# Nanobody substitutions against an AlpA family transcriptional regulator

The target is an AlpA family transcriptional regulator from Zoogloeaceae.

Target sequence: MAGNAEIACPPPQHPHQTPRPERFIRVGEVSSMVGLGKTTIYKYVSTNAFPAPVAIGGNRVAWLESEVLNWMRERVAARQS

Starting nanobody, numbered sequentially: QVQLVESGGGLVQPGGRLRLSCAASGFTAPILMRQWYRQSPGTERELVAAIIMENGEPDYGDSVKGRFTISRDNAKTTVYLEMNSLKPEDTATYYCSALAKGNEYWGRGTQVTVSS

Structure prediction before any mutation:
């Protein structure tokens, strides 16, 4: 598959790769990934326009990375409307 | 139920200062961000300041940057807006809001009038 920069192994493999472990990511990383300011992200959460974070203790919140990536895919899919 | 109550508004001369407070009660879900908006008659609401509740990071509208400061108390139930170098253009009803997953809560507003 194109785009797999971490392939250290010699031969190309079946397109299935070991899934990356799920990650919780903080708003700074989310902001970098989606190109939105931090306050815009929280505004979108309040209007159900962006995945909600989960509490991870001590008043900290984080996003599941796959949910952010899925939101990005949905935005791409909707652009032809 | 969540309630937001603003206080501290009033009449002040140009160049003066004022501090607004927004007391919150009845939270049942994490509040992600608190904000101050303002609105003059016949205009749309304008974002004045925001604070990310997790870490206290502030953000400001361009027209107030450098003059206004948003902050919160240690218990994170009250948010403040310190307003310095007030101008007649700052005259408005000031509203606080709280953003949660799928919900936005608003106070009833407090009037700030900057006039000689």
């Amino acid at each position: 598959m194109a785009g797999n920069a971490e392939i250290a192994c010699p031969p190309p493999q079946h397109p299935h790769q070991t899934p990356r472990p799920e990650r919780f990511i903080r708003v700074g990383e989310v902001s970098s990934m989606v190109g939105l300011g931090k306050t815009t992200i929280y505004k979108y959460v309040s209007t159900n326009a962006f995945p909600a974070p989960v509490a991870i203790g001590g008043n900290r919140v984080a996003w599941l990375e796959s949910e952010v990536l899925n939101w990005m895919r949905e935005r791409v899919a909707a652009r032809q409307s | 139920q969540v309630q937001l109550v603003e206080s501290g508004g009033g009449l002040v001369q140009p160049g003066g200062r004022l501090r607004l407070s927004c007391a919150a009660s009845g939270f049942t879900a994490p509040i992600l961000m608190r904000q101050w908006y303002r609105q003059s008659p016949g205009t749309e609401r304008e974002l004045v300041a925001a604070i990310i509740m997790e870490n206290g990071e502030p953000d400001y509208g361009d027209s107030v940057k450098g003059r206004f400061t948003i902050s919160r108390d240690n218990a994170k139930t009250t948010v403040y807006l310190e307003m310095n170098s007030l101008k007649p253009e700052d005259t408005a009803t000031y509203y606080c809001s709280a953003l949660a997953k799928g919900n936005e809560y608003w106070g009833r507003g407090t009037q700030v009038t900057v006039s000689s």

Every structure and outcome here was computed, and none was measured.

## Round 1: N55->E/D59->F

This CDR2 pair improved predicted binding and became the baseline. N55 had made no consistent contact, whereas E55 formed a salt bridge with target K38. F59 rested against target T39, which D59 had only grazed. Charge pairing and added nonpolar contact could both have helped, but this round did not separate them.

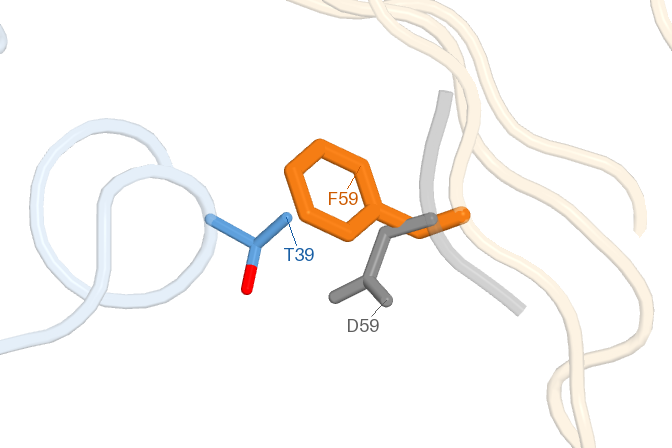
D59->F beside target T39, with the old side chain in gray, the new one in orange and target residues in blue. Each close-up shows one of several predicted models, with close polar atoms joined by dashes; the description keeps to bonds found in a majority of the models.

## Round 2: L99->Y

The calculation disfavored L99->Y in CDR3. Tyrosine lay against target K43 and S46, as leucine had. Elsewhere, binder F59 reached target K38 and binder E104 hydrogen-bonded to S46, but binder E55 lost its salt bridge to K38. The larger ring may have shifted the nanobody at that bridge's expense.

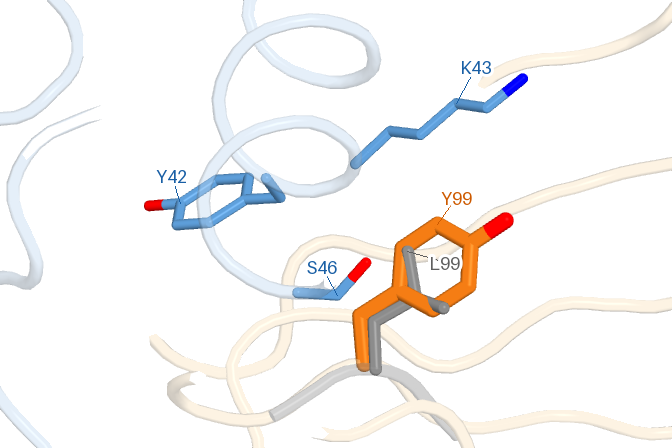
L99->Y with target Y42, K43 and S46.

## Round 3: F59->I

With F59->I, the nanobody was predicted to bind more weakly. Isoleucine still contacted target T39, but binder E54 lost its hydrogen bond to the backbone of target V61. The flat ring may have positioned CDR2 better than a branched side chain could.

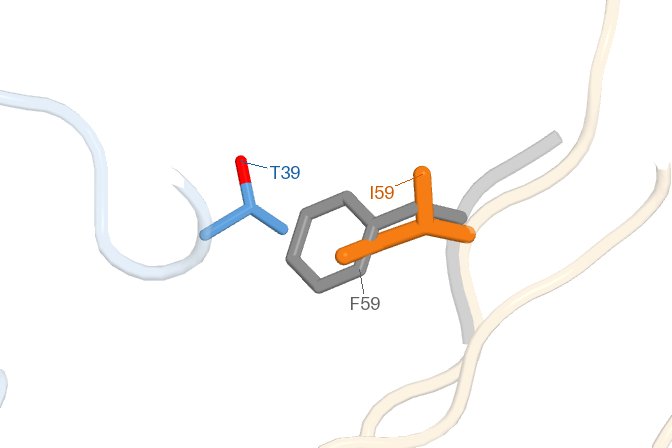
F59->I beside target T39.

## Round 4: K101->M

K101->M left predicted binding essentially unchanged, and the baseline stayed. In CDR3, lysine had contacted target A52, while methionine also reached V45 and P53. Binder P30 met target V61 as well. The broader nonpolar contact brought no clear benefit.

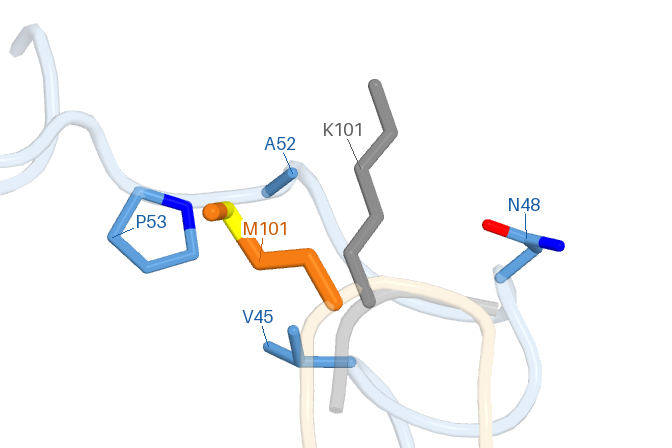
K101->M with target V45, N48, A52 and P53.

## Round 5: E54->P

E54->P sharply reduced predicted binding, and the complex could no longer be modelled reliably. In CDR2, E54 had formed a salt bridge with target R26, leaned against R60 and hydrogen-bonded to the V61 backbone. Proline has no charge and restricts the loop's shape, so it probably could not replace those interactions.

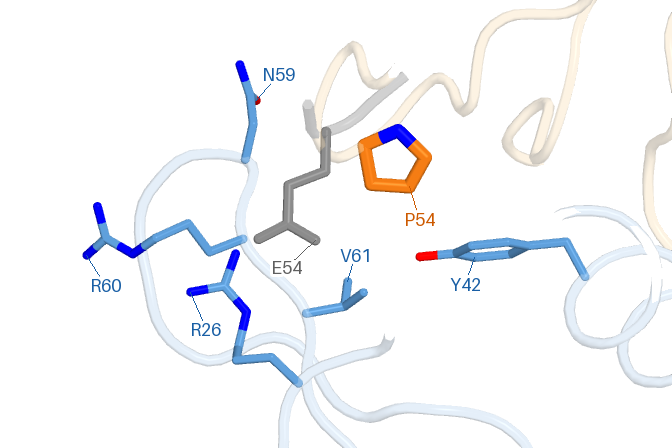
E54->P with target R26, Y42, N59, R60 and V61.

## Round 6: L32->W

The L32->W variant was expected to be a weaker binder. Tryptophan kept this CDR1 position's contacts with target Y42, V45 and P53 and added V61. However, binder K101 lost contact with target A52, and binder G102 lost its backbone hydrogen bond to V45. The bulky ring seems to have crowded CDR3 away.

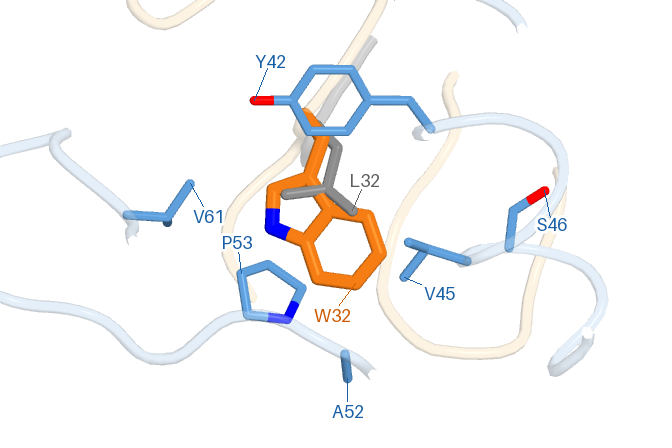
L32->W with target Y42, V45, S46, A52, P53 and V61.

## Round 7: E55->Q/K101->M

This combination was computed to be unfavorable. Q55 gave up the salt bridge to target K38 and only brushed V27, while M101 again contacted target V45, A52 and P53. Since K101->M alone had been neutral, losing the charge at binder position 55 was the likelier cause.

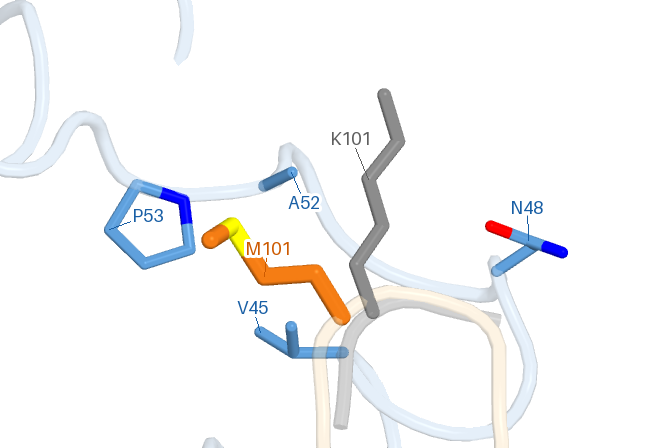
K101->M with target V45, N48, A52 and P53.

## Round 8: M33->L/E54->P

Predicted binding fell steeply with this pair, and no dependable binding geometry emerged. In the baseline, M33 in CDR1 had lain against target T39 and Y42. E54->P had already caused a large loss alone, so the result revealed little about leucine at position 33.

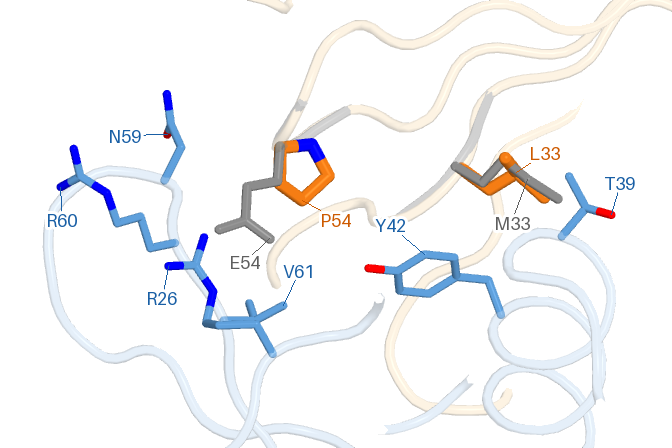
E54->P and M33->L, overlaid on the baseline's pose, with target R26, T39, Y42, N59, R60 and V61.

## Round 9: P30->S/E54->V

The calculation strongly disfavored this pair and could not place the nanobody with confidence. P30 in CDR1 had no lasting target contact, whereas valine removed the carboxylate that paired with target R26. That made E54->V the more plausible cause, although serine could also have loosened CDR1.

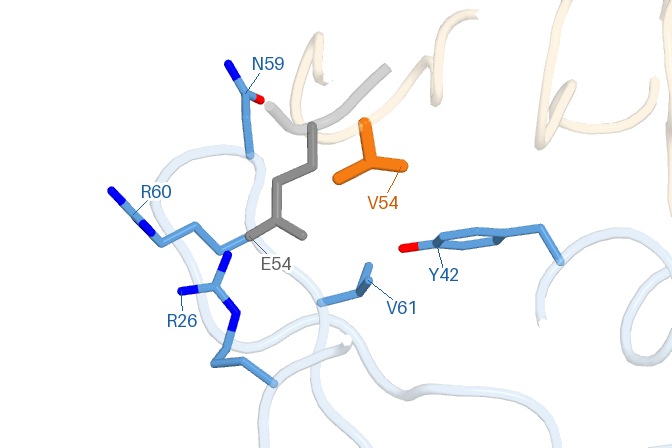
E54->V with target R26, Y42, N59, R60 and V61.

## Round 10: E57->W

E57->W was predicted to bind far more weakly, leaving the docking uncertain. E57 in CDR2 had formed a salt bridge with target K38, and binder E55 was evidently not enough to compensate. Lost charge, added bulk or both may have been responsible.

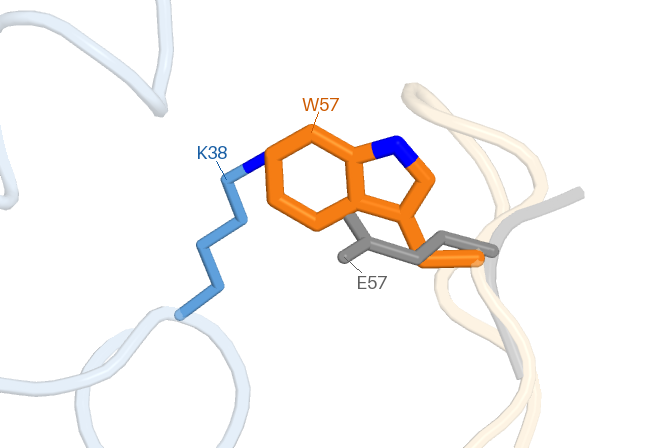
E57->W, overlaid on the baseline's pose, beside target K38.

## Round 11: K101->V

K101->V was computed to be favorable and joined the baseline. Valine extended lysine's contact with target A52 to V45 and P53, and binder E104 gained a hydrogen bond to target S46. Methionine had reached the same nonpolar patch without benefit, so valine's compact, less flexible shape may have mattered more than hydrophobicity alone.

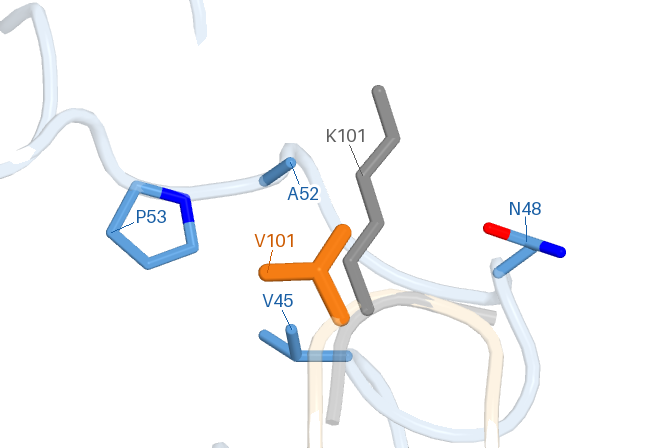
K101->V with target V45, N48, A52 and P53.

## Round 12: L32->Y/E54->Y

These two tyrosines reduced predicted binding. Y32 kept target Y42 and V61 but traded V45 for P53. Y54 lay against target N59 and V61, giving up the R26 salt bridge, the R60 contact and the V61 hydrogen bond.

Binder G102 gained a backbone hydrogen bond to target S46, but binder V101 lost target P53 and binder E104 lost its bond to S46. Either substitution could have been costly.

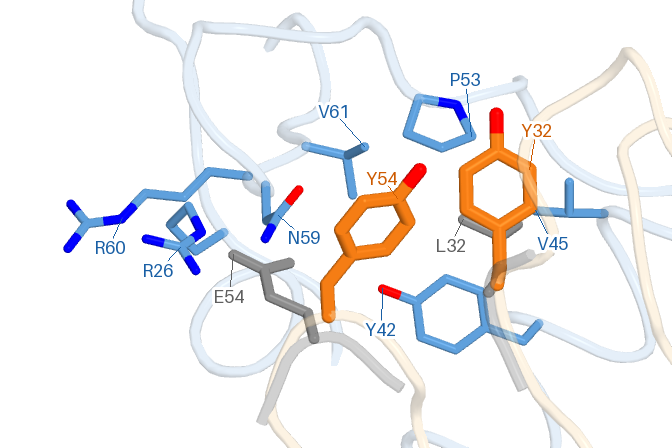
L32->Y and E54->Y with target R26, Y42, V45, P53, N59, R60 and V61.

## Round 13: R34->M

The R34->M variant was predicted to bind more tightly and became the baseline. Neither side chain at this CDR1 position made persistent target contact, and binder E104 lost its hydrogen bond to target S46. The contacts did not explain the gain, though removing a positive charge might suit so basic a target surface.

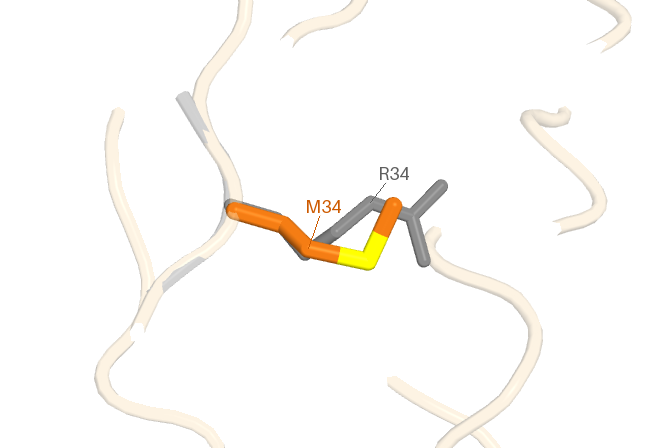
R34->M, with no target residue near enough to be drawn.

## Round 14: P30->L/A100->I

The calculation favored this pair, and both substitutions were carried forward. P30, which by then touched target V61, gave way to a leucine against target N59. In CDR3, I100 only skimmed target V45 and S46, as alanine had, and binder L32 lost contact with V45. The new N59 contact or altered loop shapes may have helped, but neither substitution was tested alone.

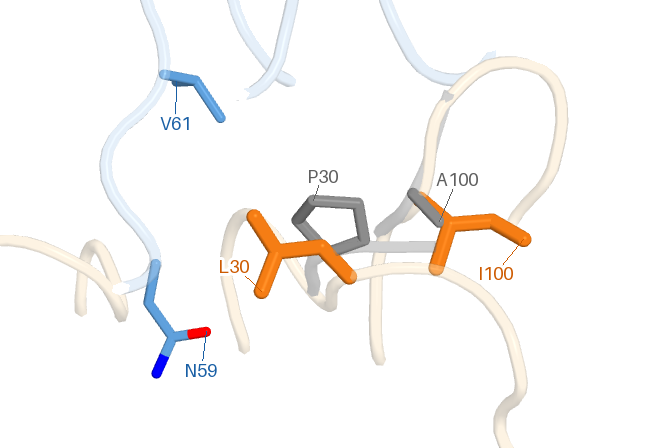
P30->L and A100->I with target N59 and V61.

## Round 15: E54->D/I100->P

This variant was expected to be a weaker binder. D54 preserved glutamate's interactions with target R26, R60 and V61, while P100 merely grazed target S46. Binder L32 even regained target V45 and P53, and binder G102 added a backbone hydrogen bond to S46. The contacts did not account for the decline, which might reflect aspartate's shorter reach or proline straining CDR3.

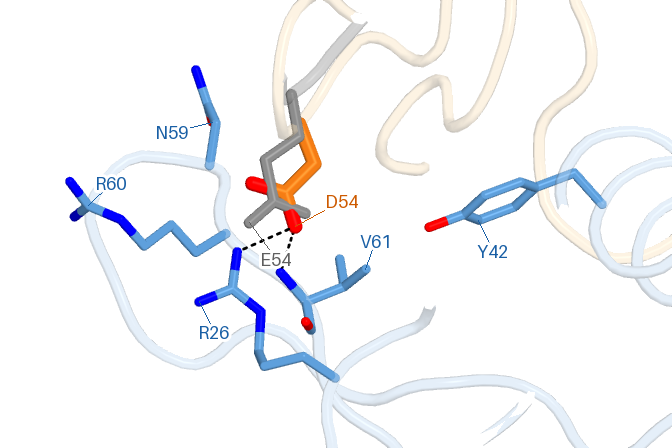
E54->D with target R26, Y42, N59, R60 and V61.

## Round 16: L99->S

Predicted binding was about the same with L99->S, so leucine was retained. Serine only lightly touched target Y42 and S46, losing leucine's contact with K43. Meanwhile, binder M33 met K43 and binder Y37 hydrogen-bonded to it, which may have compensated.

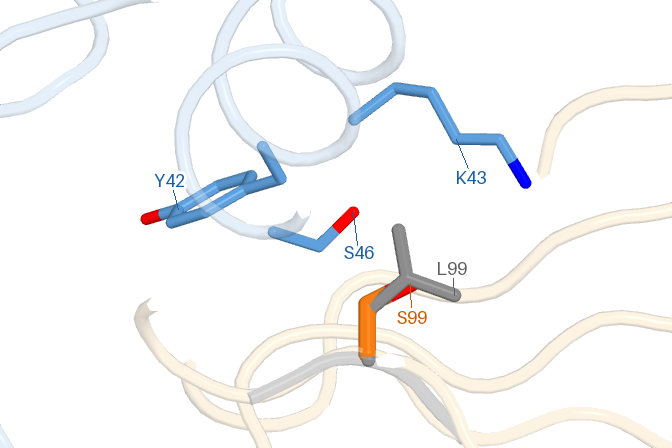
L99->S with target Y42, K43 and S46.

## The final design

The best design came from round 14 and carried P30->L/R34->M/N55->E/D59->F/A100->I/K101->V. It was predicted to bind far more tightly than the starting nanobody, with a confidently modelled interface.

Final sequence: QVQLVESGGGLVQPGGRLRLSCAASGFTALILMMQWYRQSPGTERELVAAIIMEEGEPFYGDSVKGRFTISRDNAKTTVYLEMNSLKPEDTATYYCSALIVGNEYWGRGTQVTVSS

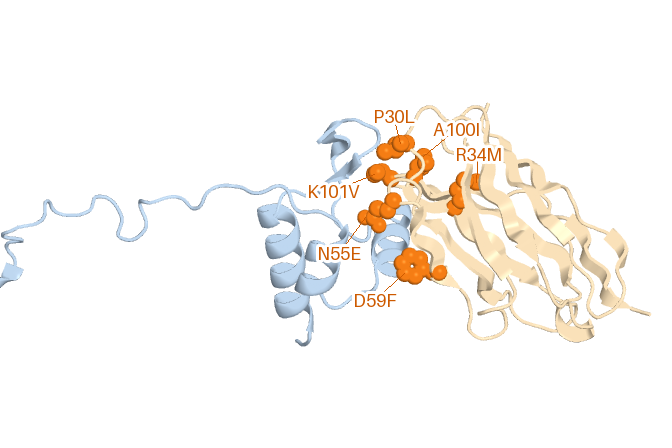
The final complex, with the target in pale blue, the binder in pale orange and side chains that differ from the start as orange spheres.

## What this target wants from a binder

The predictions favor acidic side chains facing the target's basic residues: binder E54 at R26, E55 and E57 at K38, and E104 at K43. Every variant replacing E54, E55 or E57 fared worse, though only E54->P and E57->W were tested alone.

Around target Y42, the favored design used the medium-sized nonpolar binder residues L32, M33 and I52. The calculations preferred phenylalanine to isoleucine at binder position 59, by target T39, and a compact valine at 101, by target V45 and A52. They also favored methionine over arginine at binder position 34 and, as a pair, L30 and I100.

Binder G102 and N103 formed backbone hydrogen bonds with target V45 and S46, so CDR3 probably needs room to stay close to that helix. The predictions argue against large aromatics at binder positions 32, 57 and 99, and against proline at 54, while position 99 tolerated a small side chain.